# Redesigning a minibinder for an SOS response-associated peptidase

The target is an SOS response-associated peptidase from Erysipelotrichaceae: MCGRYQLLYEPLTTDPPLSSALRSAISARASGEVFPSDPILVFYPKDGRLQAFCGRWGFRMKERRVINARLETLQERPLFRPYAHHRCVLPCNCYYEWKNGDSGKQRMRIAHPQTDRLYLAAIYNEQMEVCVLTMAAQGHLASIHDRMPIVLDESGMRAYLRGEQGVRTLNARLVARPADPAI

The starting design is a 68-residue minibinder: MLSPEAEQKLVLMLTAFILMLEGDEKKANRVMAELARQPEFREFVRSIREQVRGGQPTFFFDLEPLDS

Here is the predicted structure of the unmutated complex.
């Protein structure tokens, strides 16, 4: 299940330097890991402009949150069909998956070898809740999990937000590496 | 094109907003006060305060033309 990604909250270099209060606030989310139901940074299109909002990860249902939507069946599912054209992206550096290993599950960090500027394709509803779009896992990533989020670079993100079909993705070029367990 | 510095500013501002939503108002207020000392953050901080007071806890932020 694609239910963890990273967006690092790195302190900006400023003049004057950051205060201790600001450094402390930033360190409260030092890993940059984003979990289901978290408030999230979302980029979306409005009137020909790229805009941002603070959303929530997952459509709230009666007893759970639904955090992913399969692209293949998006138009067929009543939960998602009303929002299939409400395109947005989640900026991130990488995402995580867990692979079954000899000593239990091994957390895997999945990223691109040449850029840390990734965008997860997604949809949003009227409550600013977000579902990440998924596809069948490609190549070596299929040995980790059978699904993967749709991952875009900047040009792909802009094409996706414009409503283009068949947008070029980064998915075939993602690399998985072992990562330490999250706390 | 959105620069790395602009994205990090958005993430920093979002961190302050998230701290407020999660109930750490004292820390969030300190962060927003420090941000508001810088001219480029003042309008954002004003906007967030207005949205929270108005019962709309989600902020919206204009970035750039989509085709830039």
């Amino acid at each position: 299940m694609c239910g963890r990604y990273q967006l690092l909250y790195e302190p900006l270099t400023t003049d004057p330097p950051l205060s201790s209060a600001l450094r402390s606030a930033i360190s409260a989310r030092a890993s940059g890991e984003v979990f289901p139901s978290d408030p999230i940074l979302v980029f979306y299109p409005k009137d020909g402009r790229l805009q941002a909002f603070c959303g929530r990860w997952g459509f709230r249902m009666k007893e759970r949150r639904v955090i992913n939507a399969r692209l293949e069946t998006l138009q067929e599912r009543p939960l998602f069909r009303p929002y299939a054209h409400h395109r947005c992206v989640l900026p991130c550096n990488c995402y995580y998956e867990w692979k079954n290993g000899d000593s239990g599950k091994q957390r895997m960090r999945i990223a691109h070898p040449q850029t840390d500027r990734l965008y997860l394709a997604a949809i949003y509803n009227e409550q600013m809740e977000v579902c990440v779009l998924t596809m069948a896992a490609q190549g070596h990533l299929a040995s980790i999990h059978d699904r993967m989020p749709i991952v875009l670079d900047e040009s792909g993100m802009r094409a996706y937000l414009r409503g283009e079909q068949g947008v070029r993705t980064l998915n075939a070029r993602l690399v998985a590496r072992p990562a330490d367990p999250a706390i | 094109m959105l620069s790395p510095e602009a994205e990090q500013k958005l993430v920093l501002m979002l961190t302050a907003f998230i701290l407020m939503l999660e109930g750490d108002e004292k820390k969030a207020n300190r962060v927003m006060a420090e941000l508001a000392r810088q001219p480029e953050f003042r309008e954002f901080v004003r906007s967030i305060r207005e949205q929270v007071r108005g019962g709309q806890p989600t902020f919206f932020f204009d970035l750039e033309p989509l085709d830039s």

The site has two parts. The binder's first two helices lie against a largely hydrophobic surface that includes target L22, I26, P39 and L41. Near its C-terminus, the binder pairs a strand with the target's strand around L50 to C54, and its acidic side chains meet target R49, R158 and R162.

All structures and binding effects here are computed, not measured. Each design is made from the best one so far, the working design, and compared with it.

1. V11Y/T58V/F61V/E64L changes the first helix and the strand region. Binder V11 rests on target Y9, T58 grazes the target, F61 pairs its backbone with target A52, and E64 forms a salt bridge with target R158. In simulations, this variant binds far less favorably and is dropped. No reliable pose emerges, so contacts cannot explain why.

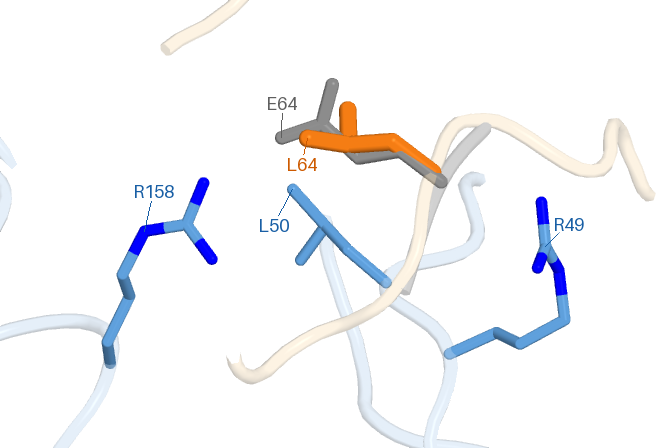
E64L near target R49, L50 and R158, with the old side chain gray, the new one orange and target residues blue. Each close-up shows one of several predicted models, with close polar atoms joined by dashes; the text counts only contacts that most of the models share.

2. L2I/Q38R alters two loops. Binder L2 touches target F43, while Q38 has no steady partner. The pair seems to help predicted binding and joins the working design. I2 reaches target F43 and L50, and R38 hydrogen-bonds to the backbone of target P16 and P17. Arginine's long reach toward backbone carbonyls may secure this edge of the site, though neither change is tested alone.

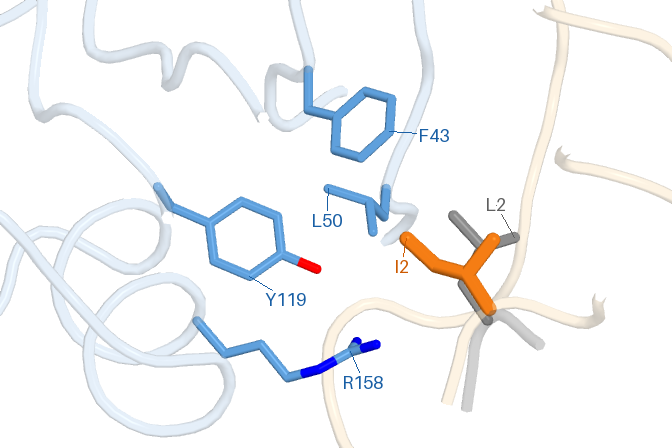
L2I beside target F43, L50, Y119 and R158.

3. In L12S/T15D/F59L, binder L12 and T15 start out against target I26, and F59 lies on target C54. One would expect the variant to bind far more weakly, so it is set aside. The pose shifts, S12 and D15 make no lasting contact, and L59 only skims the target's strand. Small polar or charged groups probably suit the greasy surface around target I26 poorly.

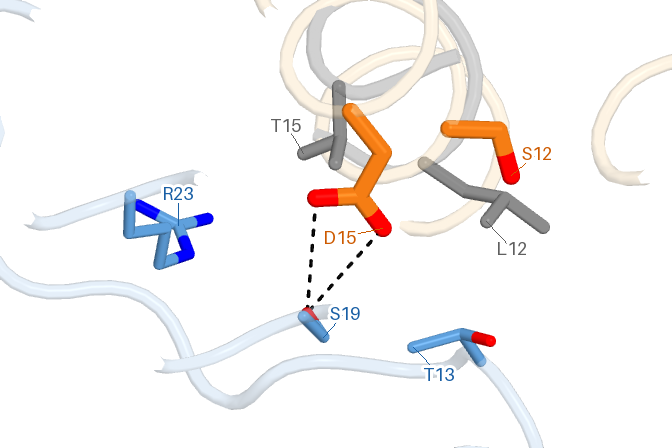
T15D and L12S with target T13, S19 and R23, the old binder laid onto the new pose.

4. P4R/L14Y changes the first helix, where binder P4 has no regular contact and L14 touches target C54. This variant probably binds more strongly, according to the prediction, and becomes the working design. Y14 lies against target I40, L41 and C54 and hydrogen-bonds to the backbone of target P39. R4 only brushes the target, so the tyrosine's wider coverage is the likelier explanation.

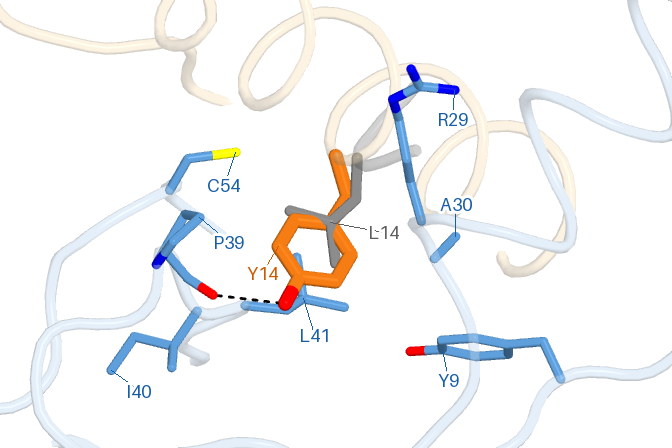
L14Y among target residues including P39, I40, L41 and C54.

5. E7I/L63A/D67N replaces binder E7 and D67, which form salt bridges with target R117 and R162, and L63, which sits on target F43 and L50. If we introduce these changes, we see much looser predicted binding, and none is kept. I7 finds target F43, but A63 loses it while retaining its backbone pairing, and N67 hardly reaches the target's arginines. Lost leucine bulk and tail charge may both matter.

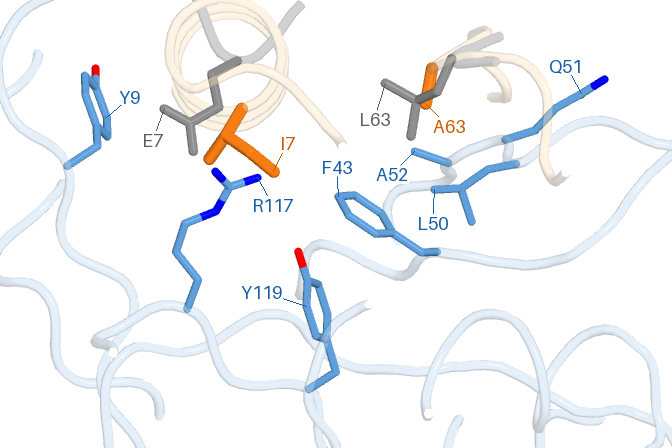
L63A and E7I with target Y9, F43, L50 and R117.

6. F17L/R38Y/F59W/F61M comes next. Binder F17 and F59 touch target C54, R38 bonds to the target's P16 and P17, and F61 pairs with target A52. The simulated complex is far less favorable, leaving the working design in place. L17 and M61 preserve their contacts, but Y38 loses the hydrogen bonds and W59 loses its backbone pairing with target C54. Those two losses are plausible causes.

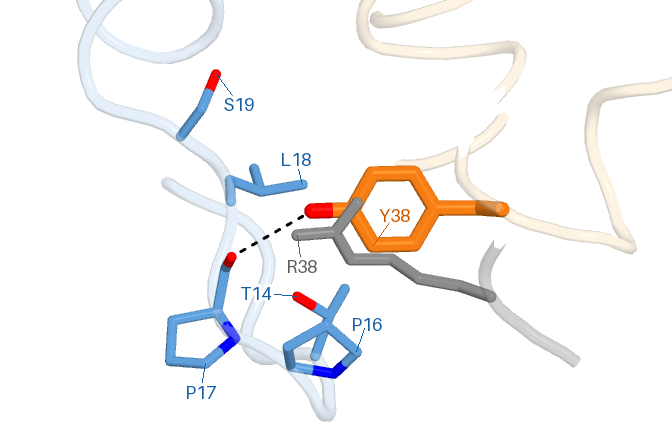
R38Y beside target T14, P16, P17, L18 and S19.

7. F59I/F60M swaps neighboring rings on the binder's strand. F59 lies on target C54, and F60 nestles among target Y44, F53 and M128. The pair seems to hurt predicted binding badly and is discarded. I59 keeps the backbone bond without the packing, and M60 makes only glancing contact. Strand pairing apparently needs support from broad aromatic side chains here.

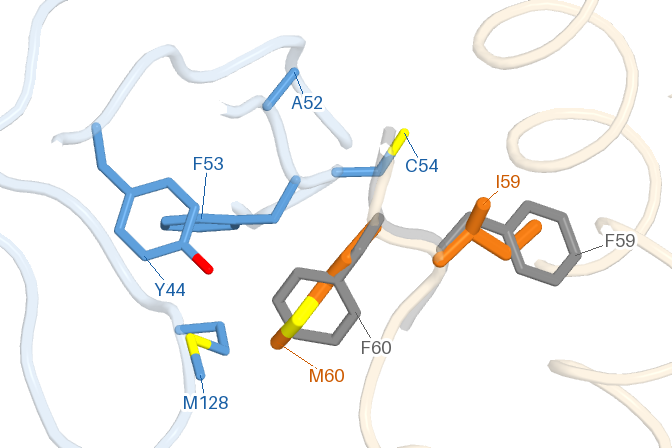
F60M and F59I against target Y44, A52, F53, C54 and M128.

8. M13A/E34V changes one residue in each of the first two helices. Binder M13 has no steady contact in the working design, while E34 touches target L18 and L22 and hydrogen-bonds to target S19. Much weaker binding is expected, and the variant is dropped. Neither new residue engages the target, and binder R38 loses its bond to target P16. Valine cannot replace glutamate's hydrogen bonds, though shortening M13 may also contribute.

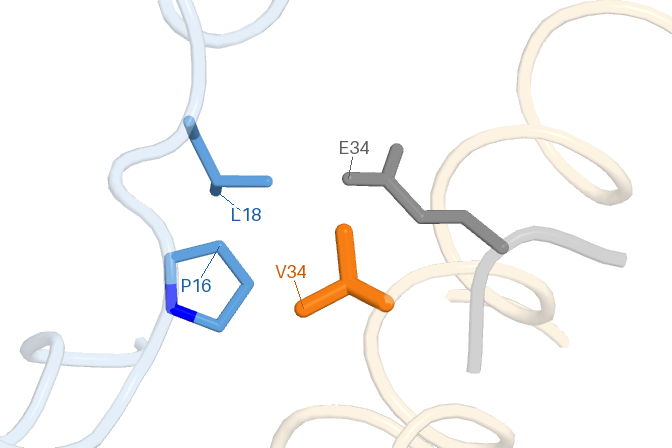
E34V near target P16 and L18, the old binder laid onto the new pose.

9. In L10P/D62S, binder L10 initially covers target L41, F43 and A52, while D62 has a salt bridge to target R49 and a hydrogen bond to target Q51. The modelled variant probably binds less strongly and is not kept. P10 loses target A52, and S62 hydrogen-bonds to R49 without a matching charge. The missing salt bridge could be responsible, as could proline's strain on the helix.

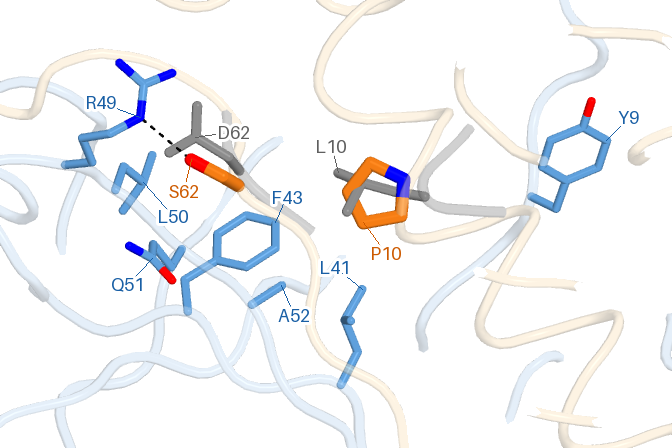
D62S and L10P with target L41, F43, R49, Q51 and A52.

10. D62T/L63M changes adjacent strand residues, with binder D62 facing target R49 and Q51, and L63 facing target F43 and L50. Introducing the pair gives looser computed binding, so the working design stands. T62 keeps the hydrogen bond to Q51 but not the salt bridge. M63 retains its packing partners, although binder E64 and L66 stop packing against target L50. Both charge and side-chain shape may count here.

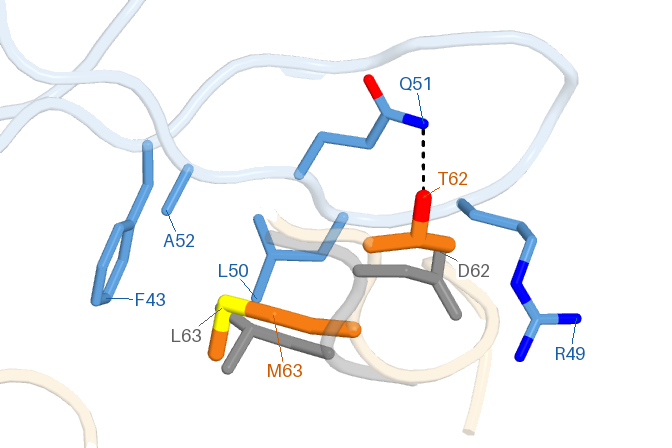
L63M and D62T beside target F43, R49, L50, Q51 and A52.

11. E22W/E40K/D62S/P65A replaces three acids and a proline. Binder E22 and D62 form salt bridges with target R29 and R49, P65 meets target R49 and R158, and E40 has no stable partner. In simulations, binding is far less favorable, and the changes are dropped. W22 settles on target R29 and P39, but S62 scarcely makes contact, and K40 and A65 hold none. Removing negative charge probably suits this arginine-rich site poorly.

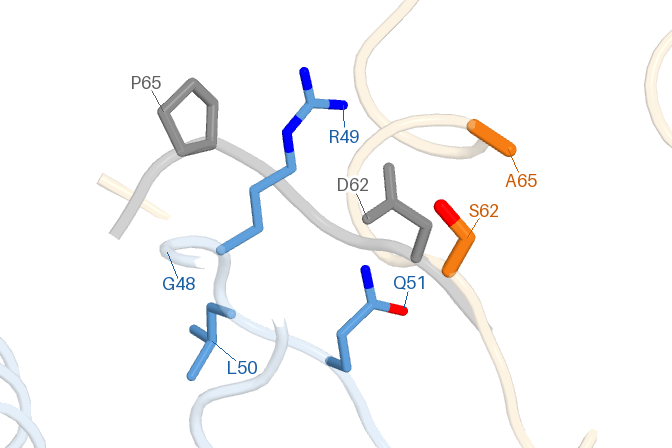
D62S and P65A near target G48, R49, L50 and Q51.

12. Y14M/I18V returns to the first helix. Binder Y14 bonds to the backbone of target P39, and I18 touches target R29 and P39. The pair seems to matter little for predicted binding, and the working design stays. M14 loses the hydrogen bond but still covers target I40, L41 and C54, while V18 keeps P39. This suggests that packing at position 14 matters more than the hydroxyl.

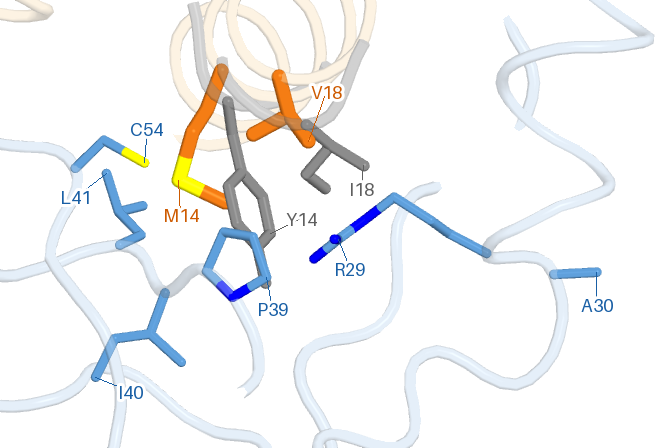
Y14M and I18V among target R29, A30, P39, I40, L41 and C54.

13. In Q8E/T15V/I18V/F61L, binder Q8 starts on target L12, T15 on target I26, and I18 on target R29 and P39, while F61 pairs with target A52. One would expect tighter binding, and all four changes are carried forward. These contacts persist, and E8 adds a hydrogen bond to the backbone of target T13. That bond and the more hydrophobic V15 may both help, but their effects cannot be separated.

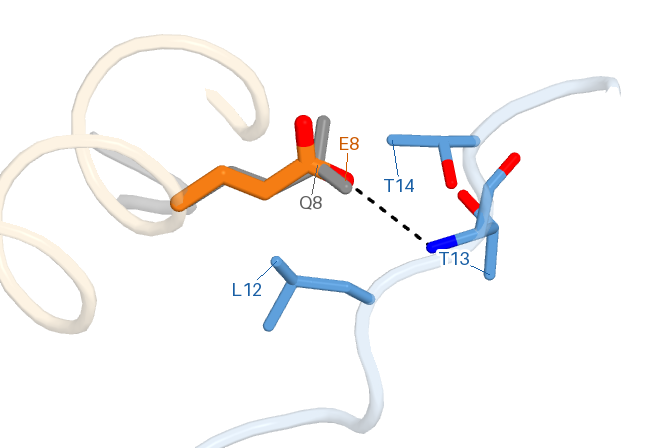
Q8E beside target L12, T13 and T14.

14. I2L/L12F changes binder I2, which now only grazes the target, and binder L12, which lies on the target's L12 and I26. The variant probably binds about as strongly in the model and is not adopted. L2 touches target F43, and F12 adds target L18, while binder L35 loses target L22. Position 12 appears to accept a larger hydrophobic group without a clear benefit.

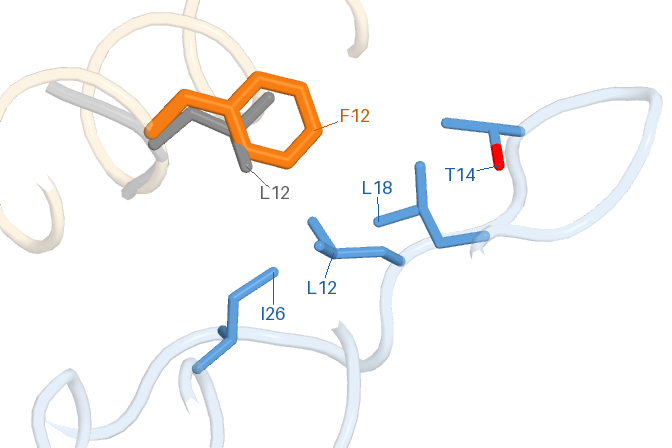
Binder L12F among target L12, T14, L18 and I26.

15. I2L/M13A again changes the lightly engaged binder I2, along with M13, which now rests on target F53 and C54. If we introduce both, predicted binding becomes much looser, and neither is kept. L2 touches target F43, while A13 has no lasting contact. Since I2L is tolerated in the previous design, the likelier cause is losing methionine's bulk against the target's strand.

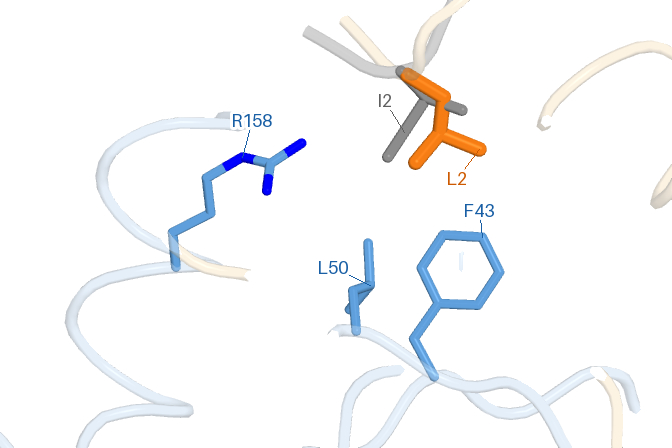
I2L near target F43, L50 and R158.

16. I2L/L10A/P65D combines the same loop change with two others. Binder L10 covers target L41 and F43, and P65 leans on target R49. The simulated variant binds far less favorably and is set aside. L2 meets target L50 and E154, and D65 gains a salt bridge with R49, but A10 loses L41. An extra charge pair apparently cannot offset reduced packing or the loss of proline's rigidity.

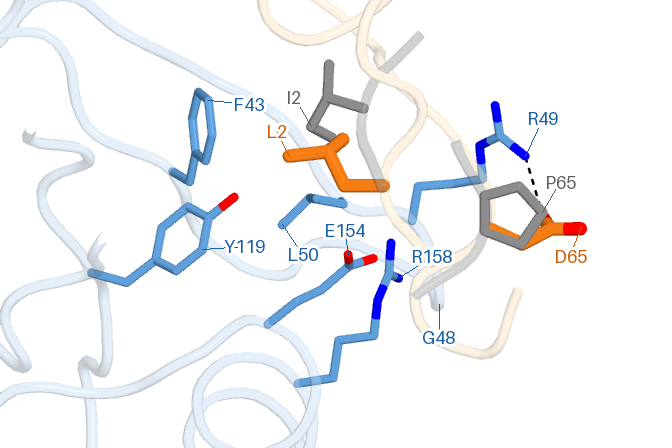
P65D and I2L with target F43, R49, L50, E154 and R158.

17. E7N/A28L/R30E changes binder E7, which forms a salt bridge with target R117, and two second-helix residues with no steady target contact. The trio seems to help predicted binding and is kept. None of the new residues holds a target contact, although binder I2, F60 and D62 gain packing. The contacts leave the cause unclear, but the bridge to R117 appears dispensable.

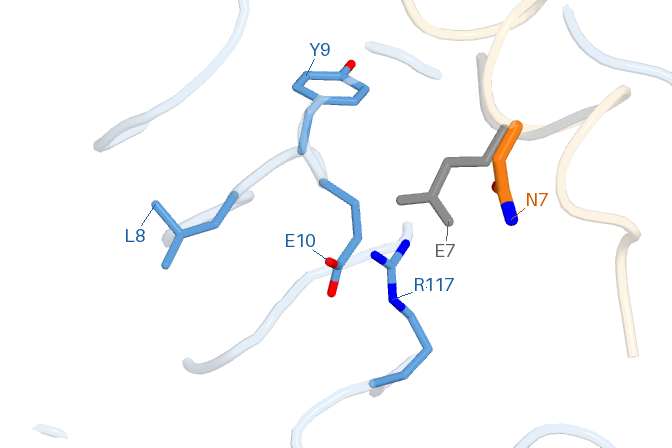
E7N near target L8, Y9, E10 and R117.

Design 17 is the overall best, with a confidently modelled interface and far better predicted binding than the start. It carries L2I/P4R/E7N/Q8E/L14Y/T15V/I18V/A28L/R30E/Q38R/F61L.

Its sequence is: MISREANEKLVLMYVAFVLMLEGDEKKLNEVMAELARRPEFREFVRSIREQVRGGQPTFFLDLEPLDS

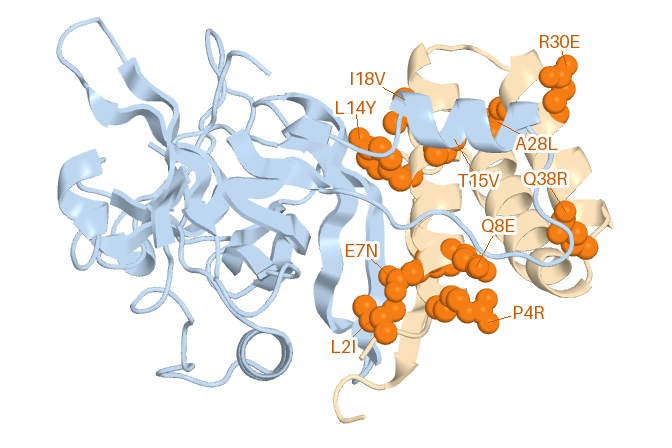
The final complex, with the target pale blue, the binder pale orange and side chains that differ from the start as orange spheres.

## What this target wants

Because the changes come in groups, preferences at single positions are inferences. The predictions favor a hydrophobic face on the binder's first helix: leucine at 10 against target L41 and F43, leucine or phenylalanine at 12, methionine at 13, tyrosine or methionine at 14, and valine at 15 against target I26. Around that face, they favor hydrogen bonds to the target's loop, from binder E8 to T13, binder E34 to S19, and binder R38 to P16 and P17.

Along the binder's strand, they favor backbone pairing supported by phenylalanines at 59 and 60 and leucine at 63, with acids at 62, 64 and, in the tail, 67 facing target R49, R158 and R162. They argue against trimming binder positions 10, 13 or 63 to alanine, putting serine and aspartate at 12 and 15, or giving up the charge at 62 or the hydrogen bonds at 34 and 38.